The target is a bacterial HIT domain-containing protein.

Target sequence: MAQGESAVTDPACKACRGTWPRADHFVADLGLSKVYLHDDQFFPGWTVVVLQRHAAELFQLAPTERFQLIEEVNRVAKTLSEIFQAKKINYELLGNQLPHIHWHLIPRLADDPAPLEPVWRVPHEPVRLSGTPLREQIDRLALALQQVR

Starting nanobody, numbered sequentially along the chain: EVQLVESGGGLVQPGGSLRLSCAASGFILSLFLIAWFRQAPGKEREGVSGIRWSDGTTYYADSVKGRFTISSDNAKNTVYLQMNSLRPEDTAVYYCARRFPIPGKALDVSVKSYWGKGTLVTVSS

Backbone model:
Amino acid sequence: MAQGESAVTDPACKACRGTWPRADHFVADLGLSKVYLHDDQFFPGWTVVVLQRHAAELFQLAPTERFQLIEEVNRVAKTLSEIFQAKKINYELLGNQLPHIHWHLIPRLADDPAPLEPVWRVPHEPVRLSGTPLREQIDRLALALQQVR
Amino acid sequence: EVQLVESGGGLVQPGGSLRLSCAASGFILSLFLIAWFRQAPGKEREGVSGIRWSDGTTYYADSVKGRFTISSDNAKNTVYLQMNSLRPEDTAVYYCARRFPIPGKALDVSVKSYWGKGTLVTVSS
Repeated sequence: MAQGESAVTDPACKACRGTWPRADHFVADLGLSKVYLHDDQFFPGWTVVVLQRHAAELFQLAPTERFQLIEEVNRVAKTLSEIFQAKKINYELLGNQLPHIHWHLIPRLADDPAPLEPVWRVPHEPVRLSGTPLREQIDRLALALQQVR
Repeated sequence: EVQLVESGGGLVQPGGSLRLSCAASGFILSLFLIAWFRQAPGKEREGVSGIRWSDGTTYYADSVKGRFTISSDNAKNTVYLQMNSLRPEDTAVYYCARRFPIPGKALDVSVKSYWGKGTLVTVSS
């Protein structure tokens, strides 16, 4: 029998079940994390980096896991900064509604309408991509992530 | 780098037509609102027309409704402004702008934007 490490999962967790984020927004698997485009692109390039195994807190990860996770987050953030010419990346690890570790990486552009506000406080109509624009955005990000190893 | 390059301006007689182009590079048009503004000598810059790329919603200032048509060509990453039935009061430098698609503010000059360099339209007999 194979002696493999089982991924810790929680059957009540929508990230573990694969029902969130949307599968058609999948960008890449980086090893410890999967990368998805956020559903609403009003803030262009908003990306979600989801830890594959279930854990609610960074301090529950082994040091080697934490180091690798932050390196994966850094790789995505650098890619987003270059693609979108971002003035700043916001790095947000929250989890009040979904405790499963996931990062929001949010490029803040020079023409951002509310650059001093967290995105959660900015009222707006969602920008949803579909079809060709969605595929192009995913492909662009996936290719760029390969260049930033 | 974000760039917006306007073209198509010129001298035209009243009642004539011009088609302005805004060629965009360095960003994906489908994520933004693209708008045309104009500024006549000695006047404030004012909104003319805009297109919210994600759903194709168009906006027009009352002074140009029925005469101007905004459109886009995704393959060329370009937005067009077809200007018909031109009048002397349409004389201005026309600027293309990229901005976030803020509800109710498509043609609001106060919204932060990337601006093109402008193209001059002169309507004169």

All structures and binding effects described here are computed, and none has been measured.

## Round 1: F100Y, S113N and Y114F

All three substitutions are in the binder's CDR3. F100 nestles between two target loops, touching F42, F43 and P44 on one and L109 and D111 through P113 on the other. Y114 rests against target D111, which S113 only grazes.

Predicted binding is reduced, and the starting design remains the incumbent. The variant has no reliable pose, so the loss cannot be traced to any one substitution.

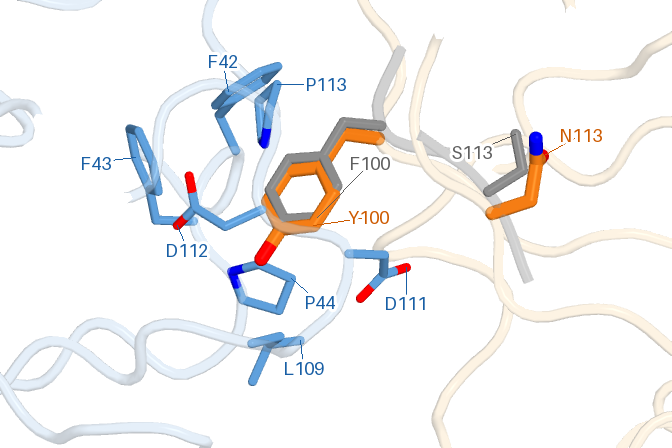
F100Y and S113N with target F42–P44 and D111–P113, showing old side chains in gray, new ones in orange and target residues in blue. Dashes in these pictures mark polar contacts in a single prediction; only those that persist from model to model count as bonds in the text.

## Round 2: I28M, L31I and P103L

In the binder's CDR1, I28 touches target R140, and L31 touches Q41, P44, F84 and L129. In CDR3, P103 lies against target E125.

The set is predicted to be tolerated, with no clear gain, and is not kept. M28 shifts to F84 and Q137, I31 touches Q41, P44 and V127, and L103 stays with E125. Binder F27 picks up F84 while F32 loses L109. These nonpolar swaps seem to redistribute contact without improving it.

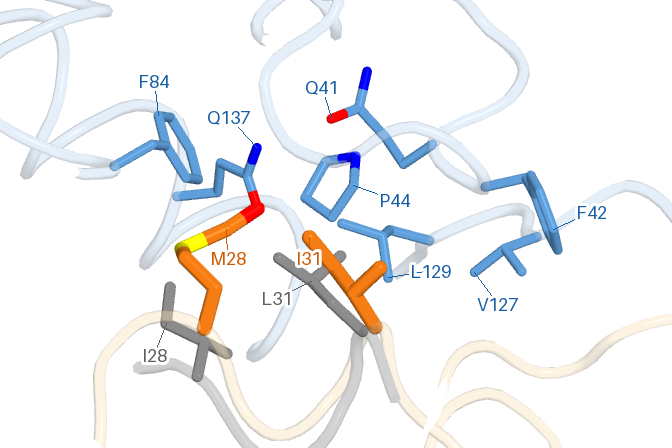
L31I and I28M near target Q41, P44, F84, V127 and Q137.

## Round 3: R98K

Binder R98, in CDR3, forms a salt bridge with target D111.

Computed binding goes down, so arginine stays. The lysine variant cannot be placed with confidence. Since it keeps the charge, the site probably also needs arginine's reach or its flat guanidinium group, which can engage both oxygens of a carboxylate.

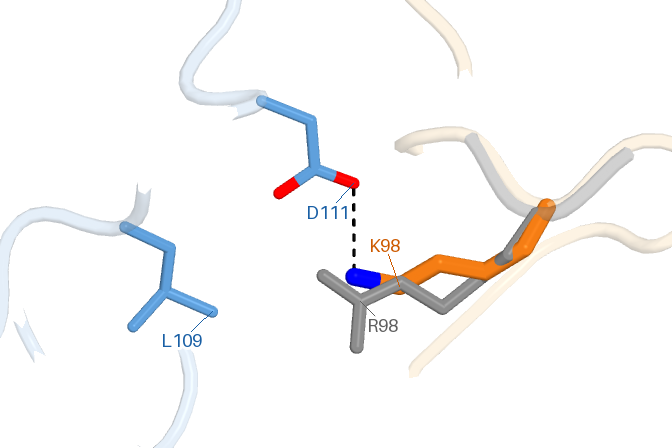
R98K beside target L109 and D111.

## Round 4: R98N

The same salt-bridging arginine now becomes asparagine.

The substitution is predicted to be damaging and is dropped. Again the pose is uncertain, but a short, neutral amide is unlikely to replace the ion pair with target D111.

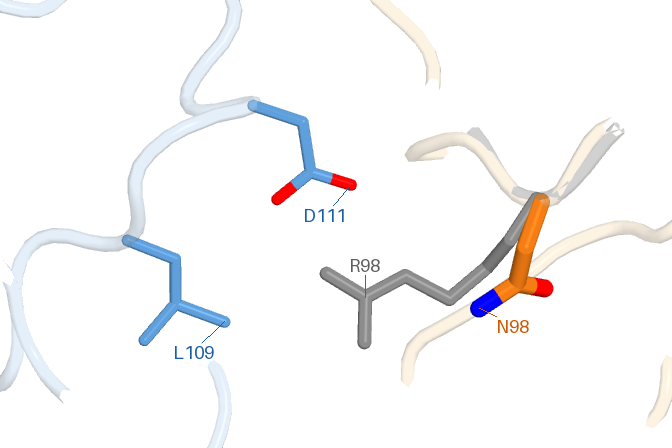
R98N, overlaid on the earlier design's pose, beside target L109 and D111.

## Round 5: F32L and Y114M

Binder F32, in CDR1, contacts target P44 and L109, while Y114 leans on target D111.

The modelled interaction gets stronger, making this the incumbent. L32 keeps only P44, and M114 just brushes D111. Elsewhere, binder K112 gains a hydrogen bond to the backbone of target A110, binder E1 makes a backbone hydrogen bond with Q85, and binder F27 meets I83. Removing the rings may let the binder settle more closely, though neither substitution can be credited alone.

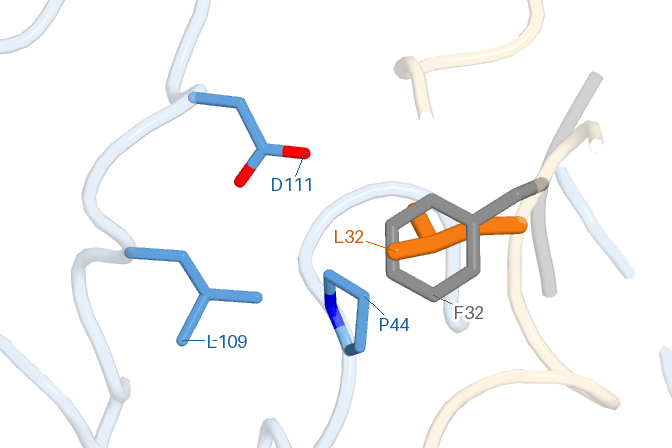
F32L with target P44, L109 and D111.

## Round 6: L32V and F100L

Both binder residues touch target P44, and F100 also contacts F42, F43 and D111 through P113.

Predicted binding is sharply reduced, and neither substitution is kept. No dependable pose emerges. Shrinking two side chains that share P44 may leave this patch underfilled.

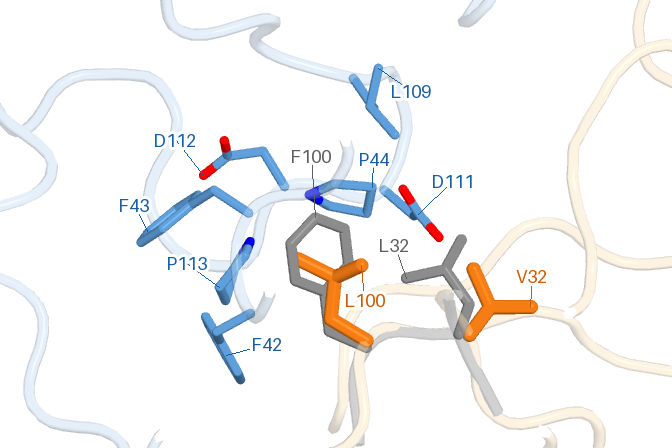
F100L and L32V among target F42–P44, L109 and D111–P113.

## Round 7: S113R and M114K

Binder S113 and M114 each make only glancing contact with target D111.

Computed binding goes down steeply, and the incumbent stands. With no trustworthy pose, the cause is unclear. Positive charge near an aspartate sounds attractive, but binder R98 and K112 already attend D111, and further cations might repel them or distort CDR3.

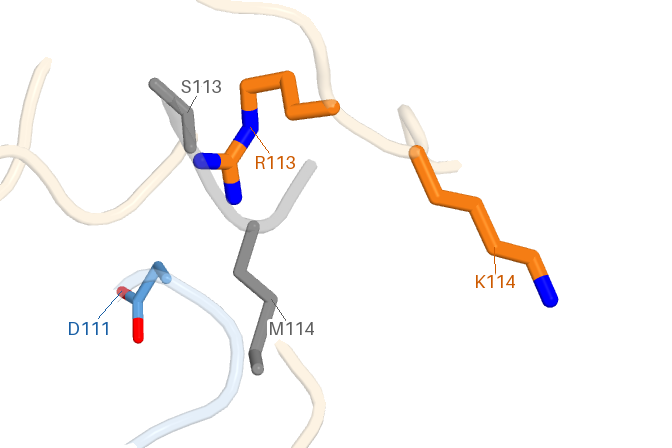
S113R and M114K, overlaid on the earlier design's pose, near target D111.

## Round 8: F27G

Binder F27, in CDR1, lies against the target's helical residues I83, F84 and R140.

Removing the ring is predicted to be advantageous, and G27 is carried forward. It merely skims Q85, while binder K112 gains a hydrogen bond to the backbone of target D112. The ring may have held the binder in a less favorable position despite its own contacts.

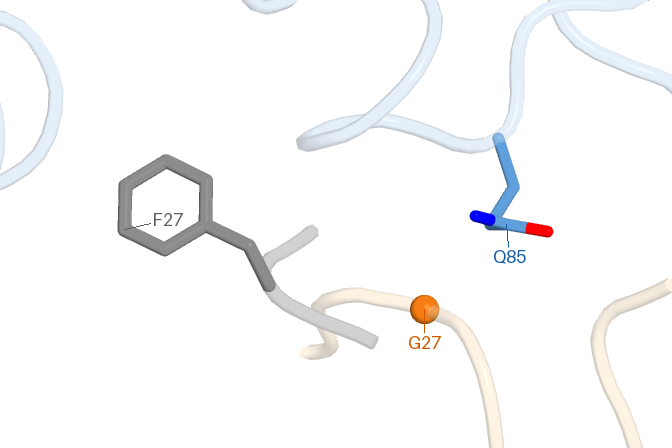
F27G near target Q85, with the old binder overlaid on the new pose.

## Round 9: L32V

This time binder L32, which rests on target P44, changes alone.

The modelled interaction gets weaker, so leucine is retained. V32 scarcely reaches P44, and new contacts from binder I28 to I83 and from binder N74 to E136 do not compensate. Valine is probably too short to cover the proline ring.

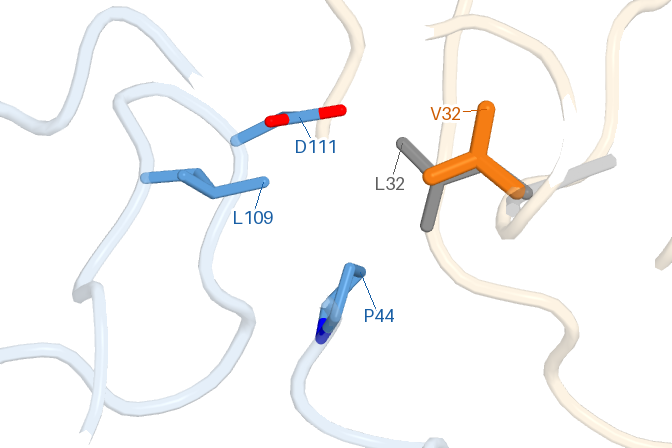
L32V with target P44, L109 and D111.

## Round 10: G27I, L31G and S54Y

Binder G27 skims target Q85, and L31 contacts P44, F84, L129 and Q137. In CDR2, S54 lightly touches target V127, L129 and P133.

Predicted binding is improved, and all three join the incumbent. Y54 now lies against V127 and L129, G31 keeps only faint contacts, and I27 has no consistent partner. Binder K112 loses its bond to D112, and M114 loses contact with D111. Tyrosine plausibly covers the two aliphatic target residues better than serine, perhaps using room vacated by L31, but its contribution is not isolated.

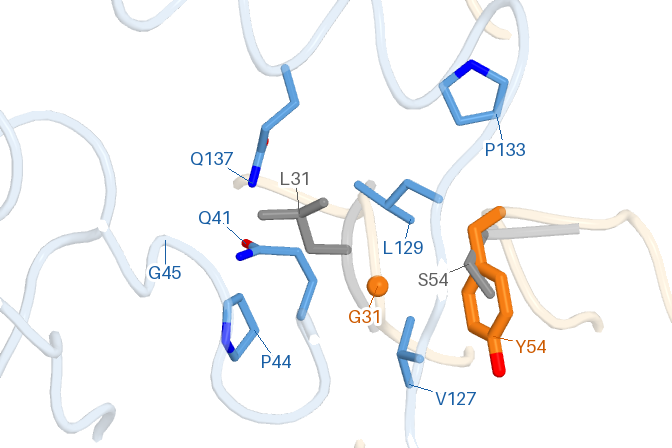
L31G and S54Y near target Q41, P44, V127 and L129.

## Round 11: S30N, Y54Q and F100L

Binder S30 grazes target P44, P133 and Q137. Y54 covers V127 and L129, and F100 sits between the F42 and D111 loops.

The combination is predicted to be severely damaging and is discarded. Its pose is unresolved. Losing two aromatic rings is a likely cause, and F100L also featured in round 6's large drop, though it is never tested alone.

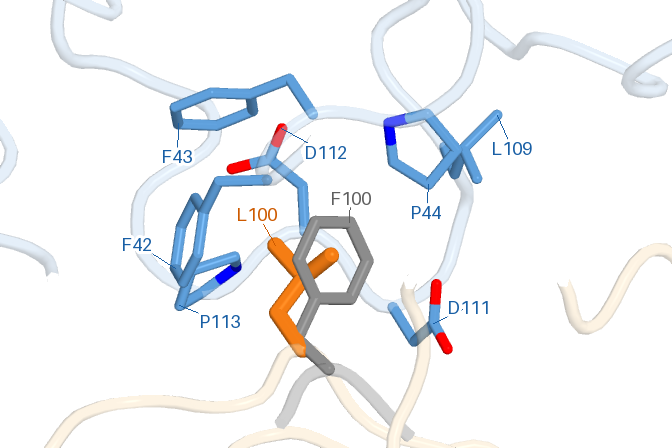
F100L among target F42–P44, L109 and D111–P113.

## Round 12: S30G and F100Y

Binder S30 again starts with only marginal contacts, while F100 touches target F42 through P44 and D111 through P113.

Computed binding goes up, giving a new incumbent. G30 brushes L129 and Q137, and Y100 keeps all of phenylalanine's partners. The contacts do not explain the gain, which could come from either substitution. Tyrosine evidently fits here, so round 1's loss may reflect the accompanying substitutions or the different background.

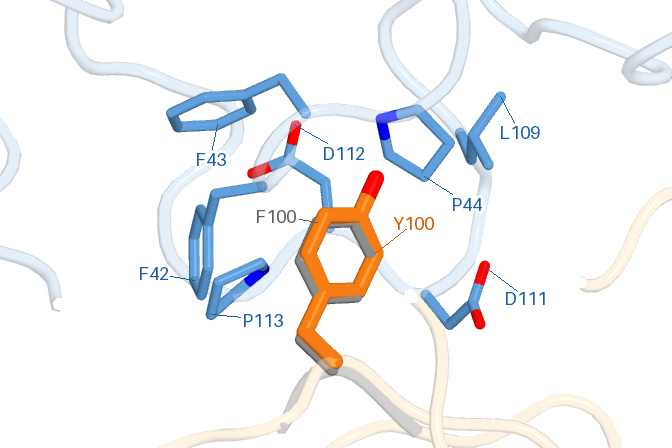
F100Y among target F42–P44, L109 and D111–P113.

## Round 13: Y100N

Binder Y100 spans the target's F42 and D111 loops.

The modelled interaction gets much weaker, and tyrosine stays. N100 hydrogen-bonds to the backbone of F42 and still touches F42 and P113, but loses F43, P44, D111 and D112. A hydrogen bond apparently cannot replace a broad ring that fills the space between the loops.

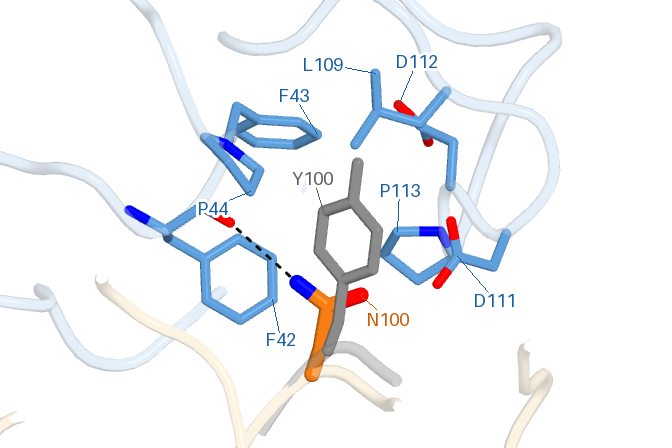
Y100N among target F42–P44, L109 and D111–P113.

## Round 14: G31S

Binder G31 has only fleeting contact with target V127 and L129.

Serine is predicted to be advantageous and enters the incumbent. S31 sits against target Q41 and hydrogen-bonds to its backbone, while binder I102 gains contact with F42. A small hydroxyl side chain seems to secure this loop's edge without crowding it.

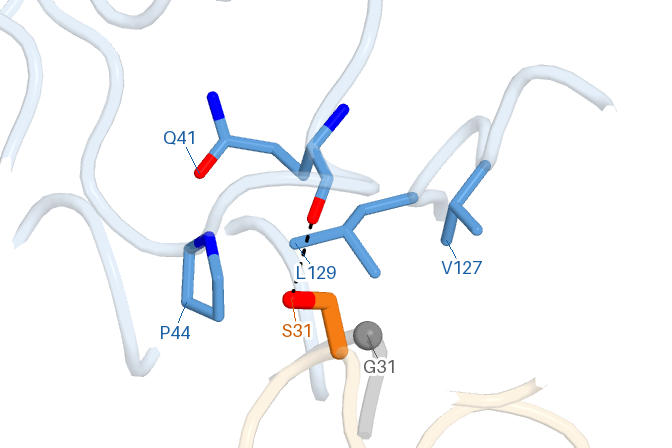
G31S with target Q41, P44, V127 and L129.

## Round 15: P103V

Binder P103 rests against target E125.

Predicted binding is essentially unchanged, and proline is kept. V103 makes the same contact, suggesting that proline's ring is not essential here.

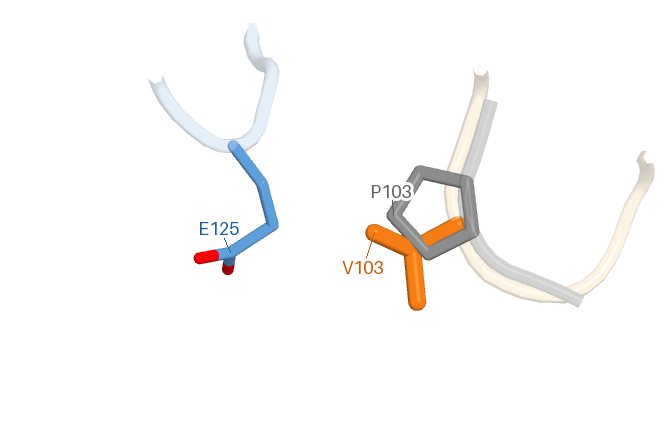
P103V beside target E125.

## Round 16: S31Y, R98L and P103G

Binder S31 bonds to the backbone of target Q41, R98 pairs with D111, and P103 touches E125.

Computed binding goes down heavily, and the set is rejected. No convincing pose is found. Losing the salt bridge fits rounds 3 and 4, but tyrosine could also crowd Q41, and glycine could loosen CDR3.

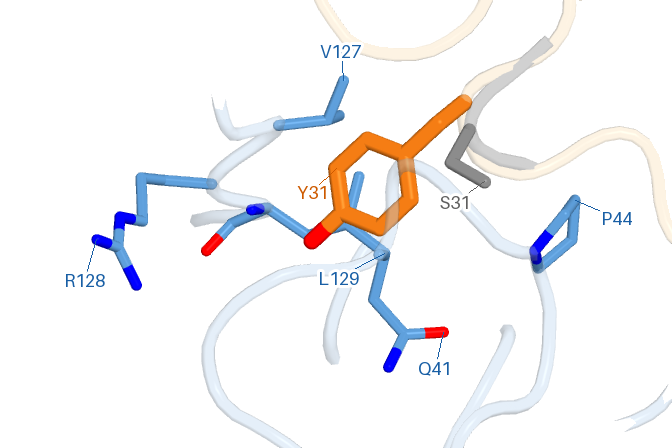
S31Y, overlaid on the earlier design's pose, near target Q41, P44 and V127–L129.

## Round 17: P101L and K112R

Binder P101 contacts target F42. Binder K112 lies along target D111 and hydrogen-bonds to the backbone of A110.

The pair is predicted to be damaging, so the incumbent holds. L101 hardly touches F42, and binder I102 loses it too, while S31 shifts its side-chain contact from Q41 to V127. R112 keeps D111, reaches P115 and bonds to the backbone of D112 instead of A110. Proline may have shaped CDR3 around F42, although arginine could share the blame.

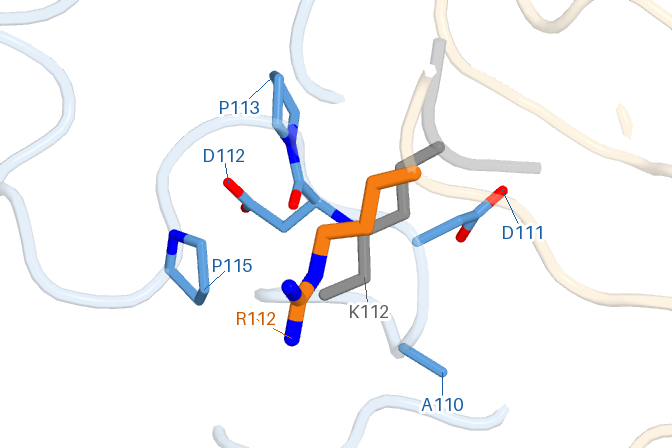
K112R with target A110–P113 and P115.

## What this target wants from a binder

The best design is the incumbent from round 14, carrying F27I, S30G, L31S, F32L, S54Y, F100Y and Y114M. Its interface is modelled with confidence, and its predicted binding is far better than that of the starting design.

Final sequence: EVQLVESGGGLVQPGGSLRLSCAASGIILGSLLIAWFRQAPGKEREGVSGIRWYDGTTYYADSVKGRFTISSDNAKNTVYLQMNSLRPEDTAVYYCARRYPIPGKALDVSVKSMWGKGTLVTVSS

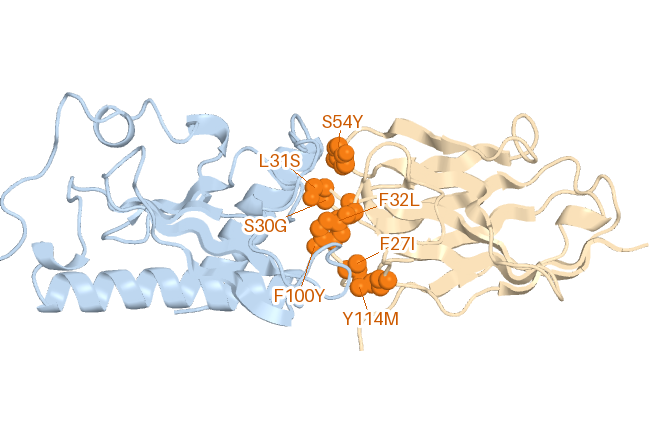
The final complex, with the target pale blue, the binder pale orange and side chains that differ from the start as orange spheres.

The predictions favor a CDR3 anchored by an aromatic ring at binder position 100, between target F42–P44 and D111–P113, and by arginine at 98, paired with target D111. Binder P101 and I102 against F42, and K112 bonded to the backbone of A110, support that core. Position 103 accepts proline, valine or, in combination, leucine beside target E125.

Around this core, the predictions favor leucine at binder position 32 to cover target P44 and serine at 31 to bond to the backbone of Q41. Binder Y54 over V127 and L129, and I28 against I83, F84 and R140, supply further nonpolar contact in the best design, though neither is tested alone.

The predictions argue against replacing R98, even with lysine, and against giving up the ring at 100, shortening 32 to valine or adding positive charge at both 113 and 114. They also disfavor phenylalanine at 27, a reminder that a side chain can touch the target without helping predicted binding.